Substitutions in a nanobody against glutamine synthetase

The nanobody covers a helical surface of glutamine synthetase from Bacteroidales. Leucine, isoleucine, alanine and tyrosine side chains form a largely nonpolar patch there, bordered by polar and charged groups.

Target sequence: MKWETYTKKIQIEARVLGDLCMNHIIPVATEYQSMLLDNLYKMRAVFDKEKADRLSKEDAALIEEIADHISAIKTNVDDMVEARKAANKLEDAREKAVAYHDKVEVYFNVIRYHVDKLELIVDNQMWTLPKYRELLFIS

Starting binder sequence: QLQLVESGGGLVQAGGSMRLSCAASGFTGLSAVGWHRQAPGKQRELVAKIIFVRINYDDSVKGRFTISRDNTKNTVYLQMNSLKVEDTAVYYCAAIRIVSAIVSEYWGQGTQVTVSS

Modelled complex:
Amino acid sequence: MKWETYTKKIQIEARVLGDLCMNHIIPVATEYQSMLLDNLYKMRAVFDKEKADRLSKEDAALIEEIADHISAIKTNVDDMVEARKAANKLEDAREKAVAYHDKVEVYFNVIRYHVDKLELIVDNQMWTLPKYRELLFIS
Amino acid sequence: QLQLVESGGGLVQAGGSMRLSCAASGFTGLSAVGWHRQAPGKQRELVAKIIFVRINYDDSVKGRFTISRDNTKNTVYLQMNSLKVEDTAVYYCAAIRIVSAIVSEYWGQGTQVTVSS
Repeated sequence: MKWETYTKKIQIEARVLGDLCMNHIIPVATEYQSMLLDNLYKMRAVFDKEKADRLSKEDAALIEEIADHISAIKTNVDDMVEARKAANKLEDAREKAVAYHDKVEVYFNVIRYHVDKLELIVDNQMWTLPKYRELLFIS
Repeated sequence: QLQLVESGGGLVQAGGSMRLSCAASGFTGLSAVGWHRQAPGKQRELVAKIIFVRINYDDSVKGRFTISRDNTKNTVYLQMNSLKVEDTAVYYCAAIRIVSAIVSEYWGQGTQVTVSS
């Protein structure tokens, strides 16, 4: 594989990953986070403070966890973009390819980790949301 | 200590415009912010809220009121256009903060908006 072909592969992968995070993953996670917070807001209108706090404790923790993952994704995508800009300034094809491997591609794993955590949280809470809804409407 | 301070209220003629501001001092990173109002002899009601990136309005103010947020100034705004006499109320800024799974609610002292015919 030529150095230029390898560089182009990582450039495409980095762009696709960044676009997926900013245009798909973060918006979906934010929508789920908004639903949790809106439900928490409604509980506080119906129940006294002590009961609302108890019933919403896990959702409050999830809202925070989602926020932390979103922040990490944004930071690492921004840093990856800056690393791409720095690598693109190199004129030698081999040096550029090495920079893409060592300085850009390293962000793929950390971003994937946070994306995987968000996807797991959303899927688990989809199953949990019917349970919360059933609890609130039982009897 | 977190404080919410409203400003911008006063007297305005029907059909006029007014902009309310709510400055949040003491911290950043509010999870939800919004405006409520209480007219004389009525219950406090939600006017508009921002939950992360989602915005919700009461039906009575849609198309006339706009809520916005400036995170660099830690300030929430309510732009009120085409004001009606029934918009007369005390307007309260409210916020929710979540830290270590603890939910805290904060309310300002309110600002009077009076719409005269």

All structures and effects on binding described here come from computational prediction, not laboratory measurement. Each step modifies the best design so far, called the reference, and is compared with it. Residues are numbered sequentially along each chain, without an antibody numbering scheme.

Q: Would Val99→Met in the binder's CDR3 loop disrupt binding to the target?

A: No, predicted binding looks undisturbed. Both valine and methionine only graze target Glu64, so the longer side chain probably has little to act on. The starting design remains the reference.

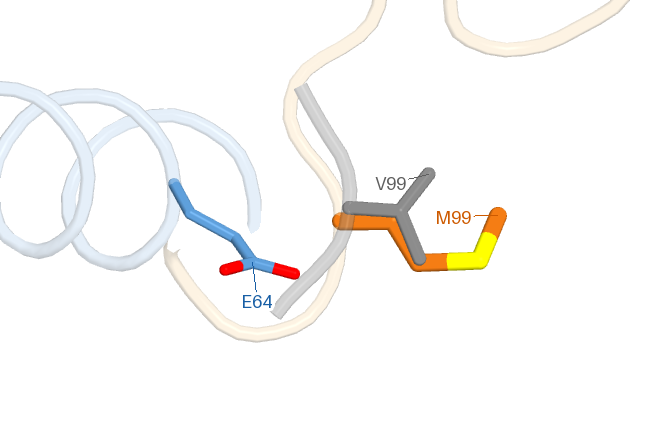
Val99→Met beside target Glu64, with the old side chain gray, the new one orange and the target blue. Each close-up shows one of several predicted models, with close polar atoms joined by dashes; the text follows the consensus of the predictions, so the two can differ.

Q: How does Val103→Gly in CDR3 affect recognition of the target?

A: Modelled recognition is essentially the same. Valine's packing against target Leu40 and Arg44 gives way to a backbone hydrogen bond with Arg44. Binder Phe52, Val53 and Ile96 gain contacts, which may offset the missing side chain. The substitution is not kept.

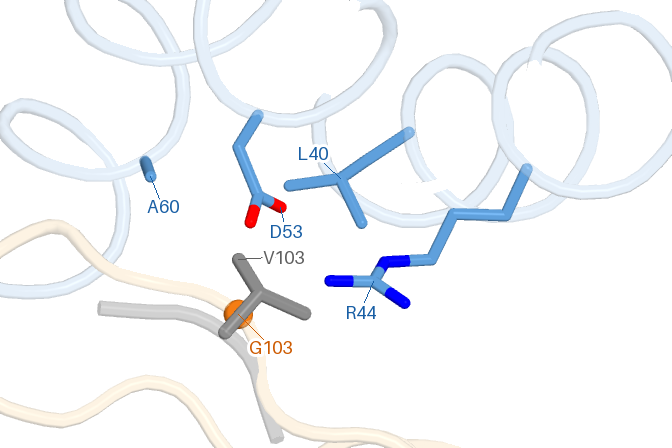
Val103→Gly with target Leu40 and Arg44.

Q: Do Ser31→Tyr in CDR1 and Phe52→Val in CDR2 leave affinity intact?

A: Predicted affinity actually increases greatly. Serine only brushes target Leu37, whereas tyrosine lies against Leu37, Ile63, Glu64 and Ala67. Valine retains phenylalanine's contacts with target Gln33, Ser34 and Leu37 but gives up Ile63, and binder His36 loses its hydrogen bond to target Tyr41. The smaller valine may leave room for the tyrosine ring to cover the nonpolar patch, though neither substitution is tested alone. Both enter the reference.

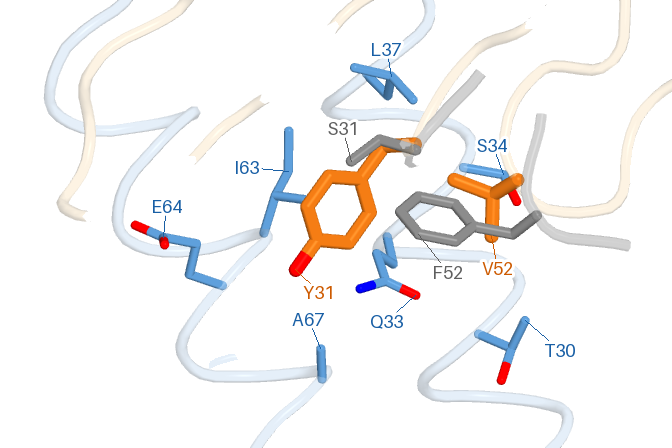
Ser31→Tyr and Phe52→Val with target Gln33, Ser34, Leu37, Ile63, Glu64 and Ala67.

Q: Would Val99→Ala and Val103→Gln, both in CDR3, disrupt binding?

A: Yes, predicted binding is severely disrupted. Position 99 still hardly reaches the target. Glutamine packs against target Leu40 and Ala60 and hydrogen bonds to Arg44 and Ser56, but binder Tyr31 and Ile98 both lose their packing on target Glu64. Accommodating glutamine may shift the binder at a cost the new bonds cannot repay. The reference stands.

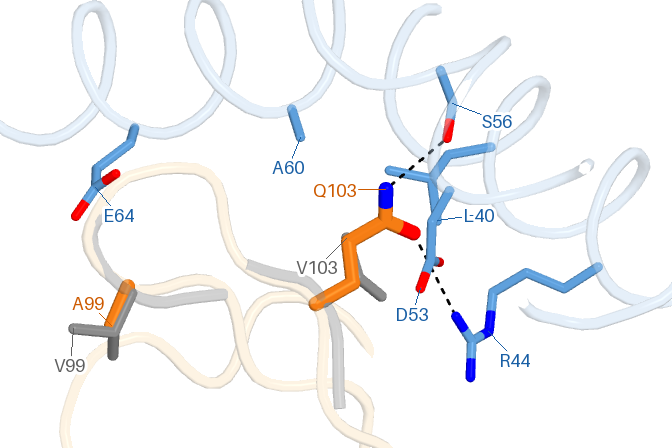
Val99→Ala and Val103→Gln with target Leu40, Arg44, Ser56, Ala60 and Glu64.

Q: What do Val53→Thr in CDR2 and Ser100→Asn in CDR3 do to recognition?

A: Recognition is predicted to stay much the same. Threonine, similar in shape to valine, still rests on target Thr30. Binder position 100 keeps its backbone hydrogen bond to target Glu64, which plausibly depends little on the side chain. The reference is unchanged.

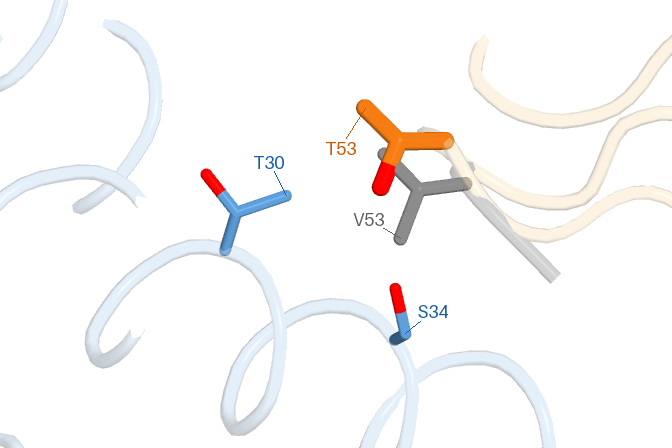
Val53→Thr with target Thr30 and Ser34.

Q: Is affinity preserved with Val52→Tyr in CDR2 and Ala101→Phe in CDR3?

A: No, computed affinity drops steeply. In the reference, valine meets target Gln33, Ser34 and Leu37, while alanine sits against Ala61 and makes a backbone hydrogen bond to Glu64. The variant cannot be placed reliably on the target, so crowding by the rings is only a guess. Neither is kept.

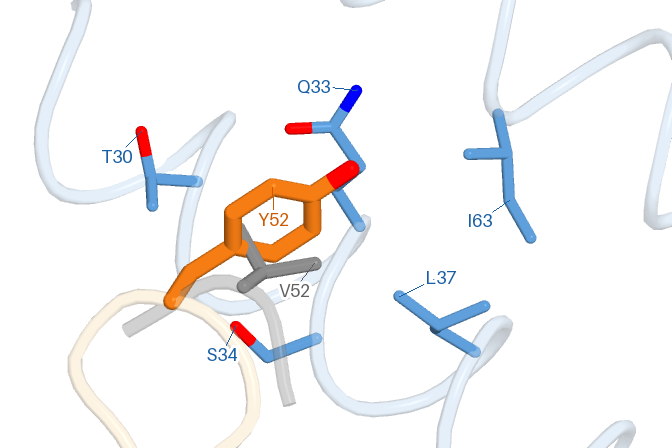
Val52→Tyr with target Gln33, Ser34, Leu37 and Ile63.

Q: Would Lys49→Val in CDR2 and Ala101→Met in CDR3 disrupt binding?

A: Yes, binding is expected to weaken. Valine retains lysine's contact with target Tyr41, and methionine retains alanine's with Ala61 and Glu64. Elsewhere, binder Tyr31 loses target Glu64 and Ala67, and binder Ile51 loses target Tyr41. New hydrogen bonds from binder His36 and Asn56 apparently fail to compensate. Removing a positive charge near target Asp38 may also hurt. The pair is set aside.

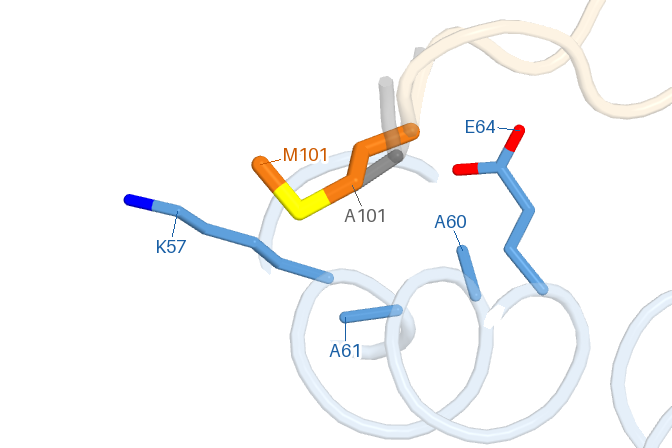
Ala101→Met with target Lys57, Ala60, Ala61 and Glu64.

Q: How does recognition respond to Ala32→Gly in CDR1 and Ser100→Asn in CDR3?

A: Predicted recognition improves. Alanine packs against target Tyr41, whereas glycine only skims Leu37 and Tyr41. Asparagine preserves the backbone bond to target Glu64, and binder Ile96 gains contact with target Arg44. Asparagine's earlier appearance in a neutral pair hints that glycine matters, but does not isolate it, and the contacts do not clearly explain the gain. Both substitutions join the reference.

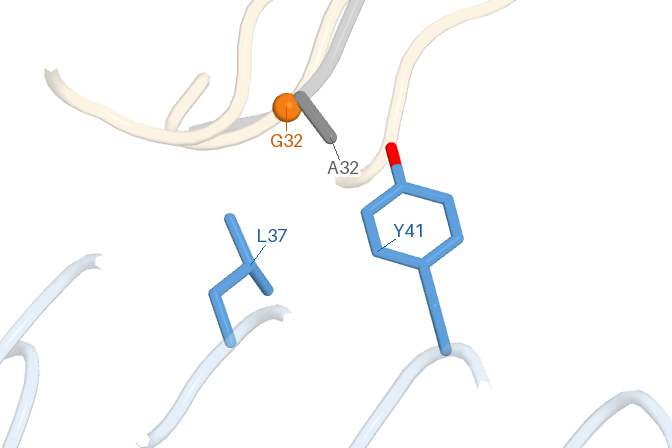
Ala32→Gly with target Leu37 and Tyr41.

Q: Do Tyr31→Asn in CDR1 and Ile98→Val in CDR3 leave affinity intact?

A: No, modelled affinity falls sharply. Tyrosine covers target Ile63 and Ala67 in this reference, while asparagine merely brushes Leu37. Valine keeps isoleucine's contacts with target Ala60 and Glu64 but misses Ile63. Uncovering that nonpolar surface probably outweighs a regained hydrogen bond to target Tyr41 and salt bridge to Asp38. The reference stays.

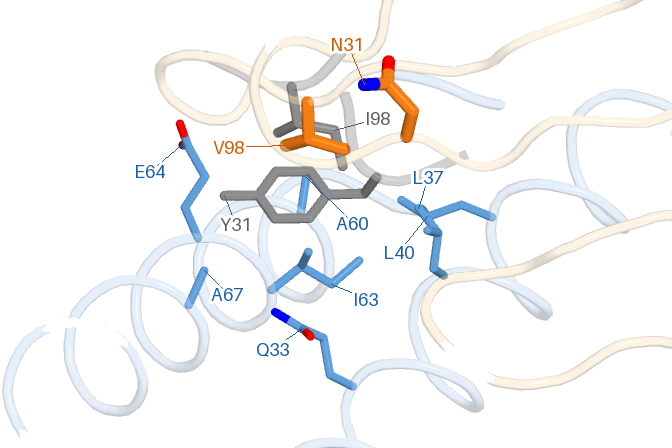
Tyr31→Asn and Ile98→Val with target Leu37, Ala60, Ile63, Glu64 and Ala67.

Q: Would Tyr31→Phe and Ile98→His, at the same positions, disrupt binding?

A: Yes, predicted binding is far weaker. No dependable bound structure emerges to show what becomes of the packing around target Ile63. Phenylalanine lacks only tyrosine's hydroxyl, while histidine puts a polar ring in place of a branched hydrocarbon. Histidine seems the likelier cause, but either could contribute. Neither is carried forward.

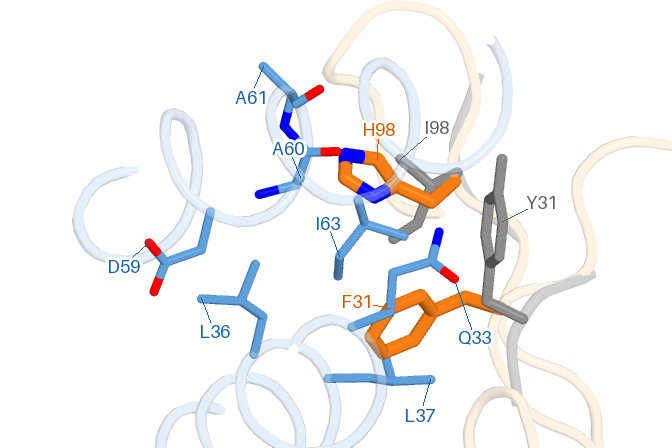
Tyr31→Phe and Ile98→His laid onto the reference's pose, with target Leu37, Ala60 and Ile63.

Q: What effect does Ile51→Ser in CDR2 have on recognition?

A: Computed recognition improves. Isoleucine packs against target Ser34, Leu37, Asp38 and Tyr41. Serine keeps the Leu37 contact and the backbone hydrogen bond to Ser34, and adds a hydrogen bond to Asp38. Binder Lys49 and Arg54 also gain salt bridges to that aspartate, and Arg54 a backbone bond to target Ser34. A small hydroxyl side chain seems to let this polar network assemble around the acid. This variant becomes the reference.

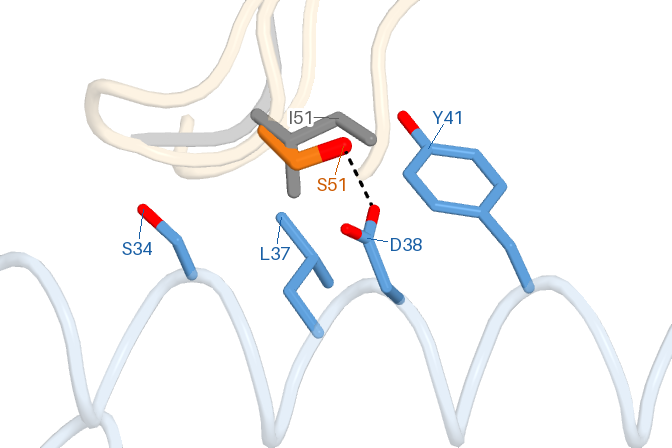
Ile51→Ser with target Ser34, Leu37, Asp38 and Tyr41.

Q: Does affinity hold with Val52→Gln in CDR2 and Ile98→Tyr in CDR3?

A: No, predicted affinity drops heavily, and the variant's placement is too uncertain to assign contacts. Polar glutamine may be a poor replacement for valine against target Leu37, and tyrosine may be too bulky for isoleucine's place against Ala60, Ile63 and Glu64. The reference is retained.

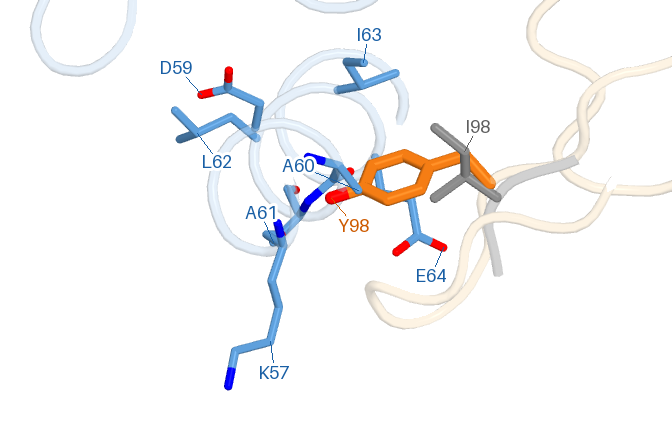
Ile98→Tyr laid onto the reference's pose, with target Ala60, Ile63 and Glu64.

Q: Would Ile96→Val and Ile98→Val, both in CDR3, disrupt binding?

A: Yes, modelled binding is badly disrupted, although each side chain loses just one carbon. Binder position 96 still meets target Tyr41, but position 98 again loses target Ile63. Binder Tyr31 also comes away from target Ile63, Glu64 and Ala67, while binder Leu30 and Gly34 gain contacts. This suggests that the interface settles into a less favorable arrangement. Neither substitution is kept.

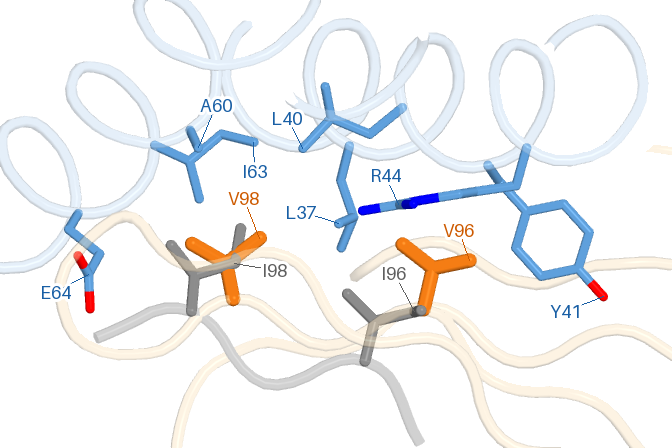
Ile96→Val and Ile98→Val with target Tyr41, Ala60, Ile63 and Glu64.

Q: How do Ile98→Tyr and Glu105→Arg, both in CDR3, affect recognition?

A: Predicted recognition suffers greatly, leaving no trustworthy model of the complex. Glutamate forms a salt bridge with target Arg44, which arginine would probably repel. Tyrosine may also upset the packing around target Ile63, so the charge reversal cannot take sole blame. The reference stands.

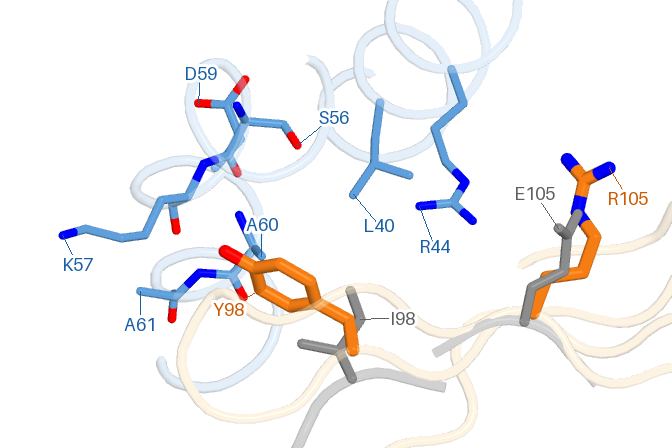
Ile98→Tyr and Glu105→Arg laid onto the reference's pose, with target Leu40, Arg44 and Ala60.

Q: Does Val52→Leu in CDR2 leave affinity intact?

A: No, affinity is expected to drop. Leucine keeps valine's contacts with target Gln33 and Ser34 but loses Leu37. Despite some gains elsewhere, binder Tyr31 loses target Glu64, and binder Arg54 loses its backbone bond to target Ser34. Valine's compact shape probably fits this helix better, and it stays in the reference.

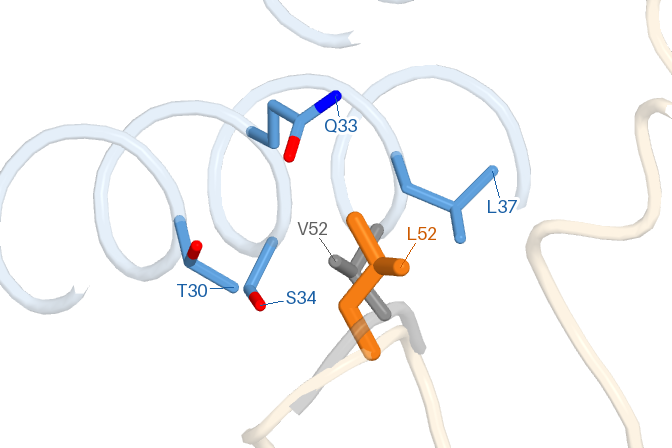
Val52→Leu with target Thr30, Gln33, Ser34 and Leu37.

The best design overall carries Ser31→Tyr, Ala32→Gly, Ile51→Ser, Phe52→Val and Ser100→Asn. It is predicted to bind far better than the starting design, and its interface is modelled with confidence.

Its sequence is: QLQLVESGGGLVQAGGSMRLSCAASGFTGLYGVGWHRQAPGKQRELVAKISVVRINYDDSVKGRFTISRDNTKNTVYLQMNSLKVEDTAVYYCAAIRIVNAIVSEYWGQGTQVTVSS

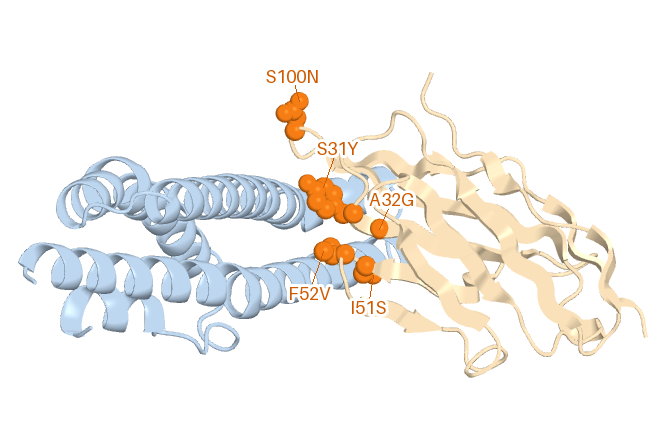
The whole final complex, with the target pale blue, the binder pale orange and side chains that differ from the start as orange spheres.

The predictions favor a binder that covers target Ile63 and its neighbors with a tyrosine ring at position 31 and isoleucine at 98, alongside compact Val52 against target Leu37. Around target Ser34 and Asp38, they favor a small hydrogen bond donor, Ser51, supported by positively charged Lys49 and Arg54. Binder Ile96 supplies nonpolar contact with target Tyr41, binder Glu105 pairs with target Arg44, and binder positions 100 and 101 make backbone bonds to target Glu64. Glycine at binder position 32 is favored together with Asn100, while positions 53, 99 and 103 tolerate some variation.

In the binder, the predictions argue against enlarging Val52 and, with less certainty because the evidence comes from paired substitutions, against replacing Tyr31 or Ile98, adding bulk at 101, placing glutamine at 103, or giving up the original charges at 49 and 105. Extra hydrogen bonds do not appear to make up for lost packing around target Ile63 and Glu64.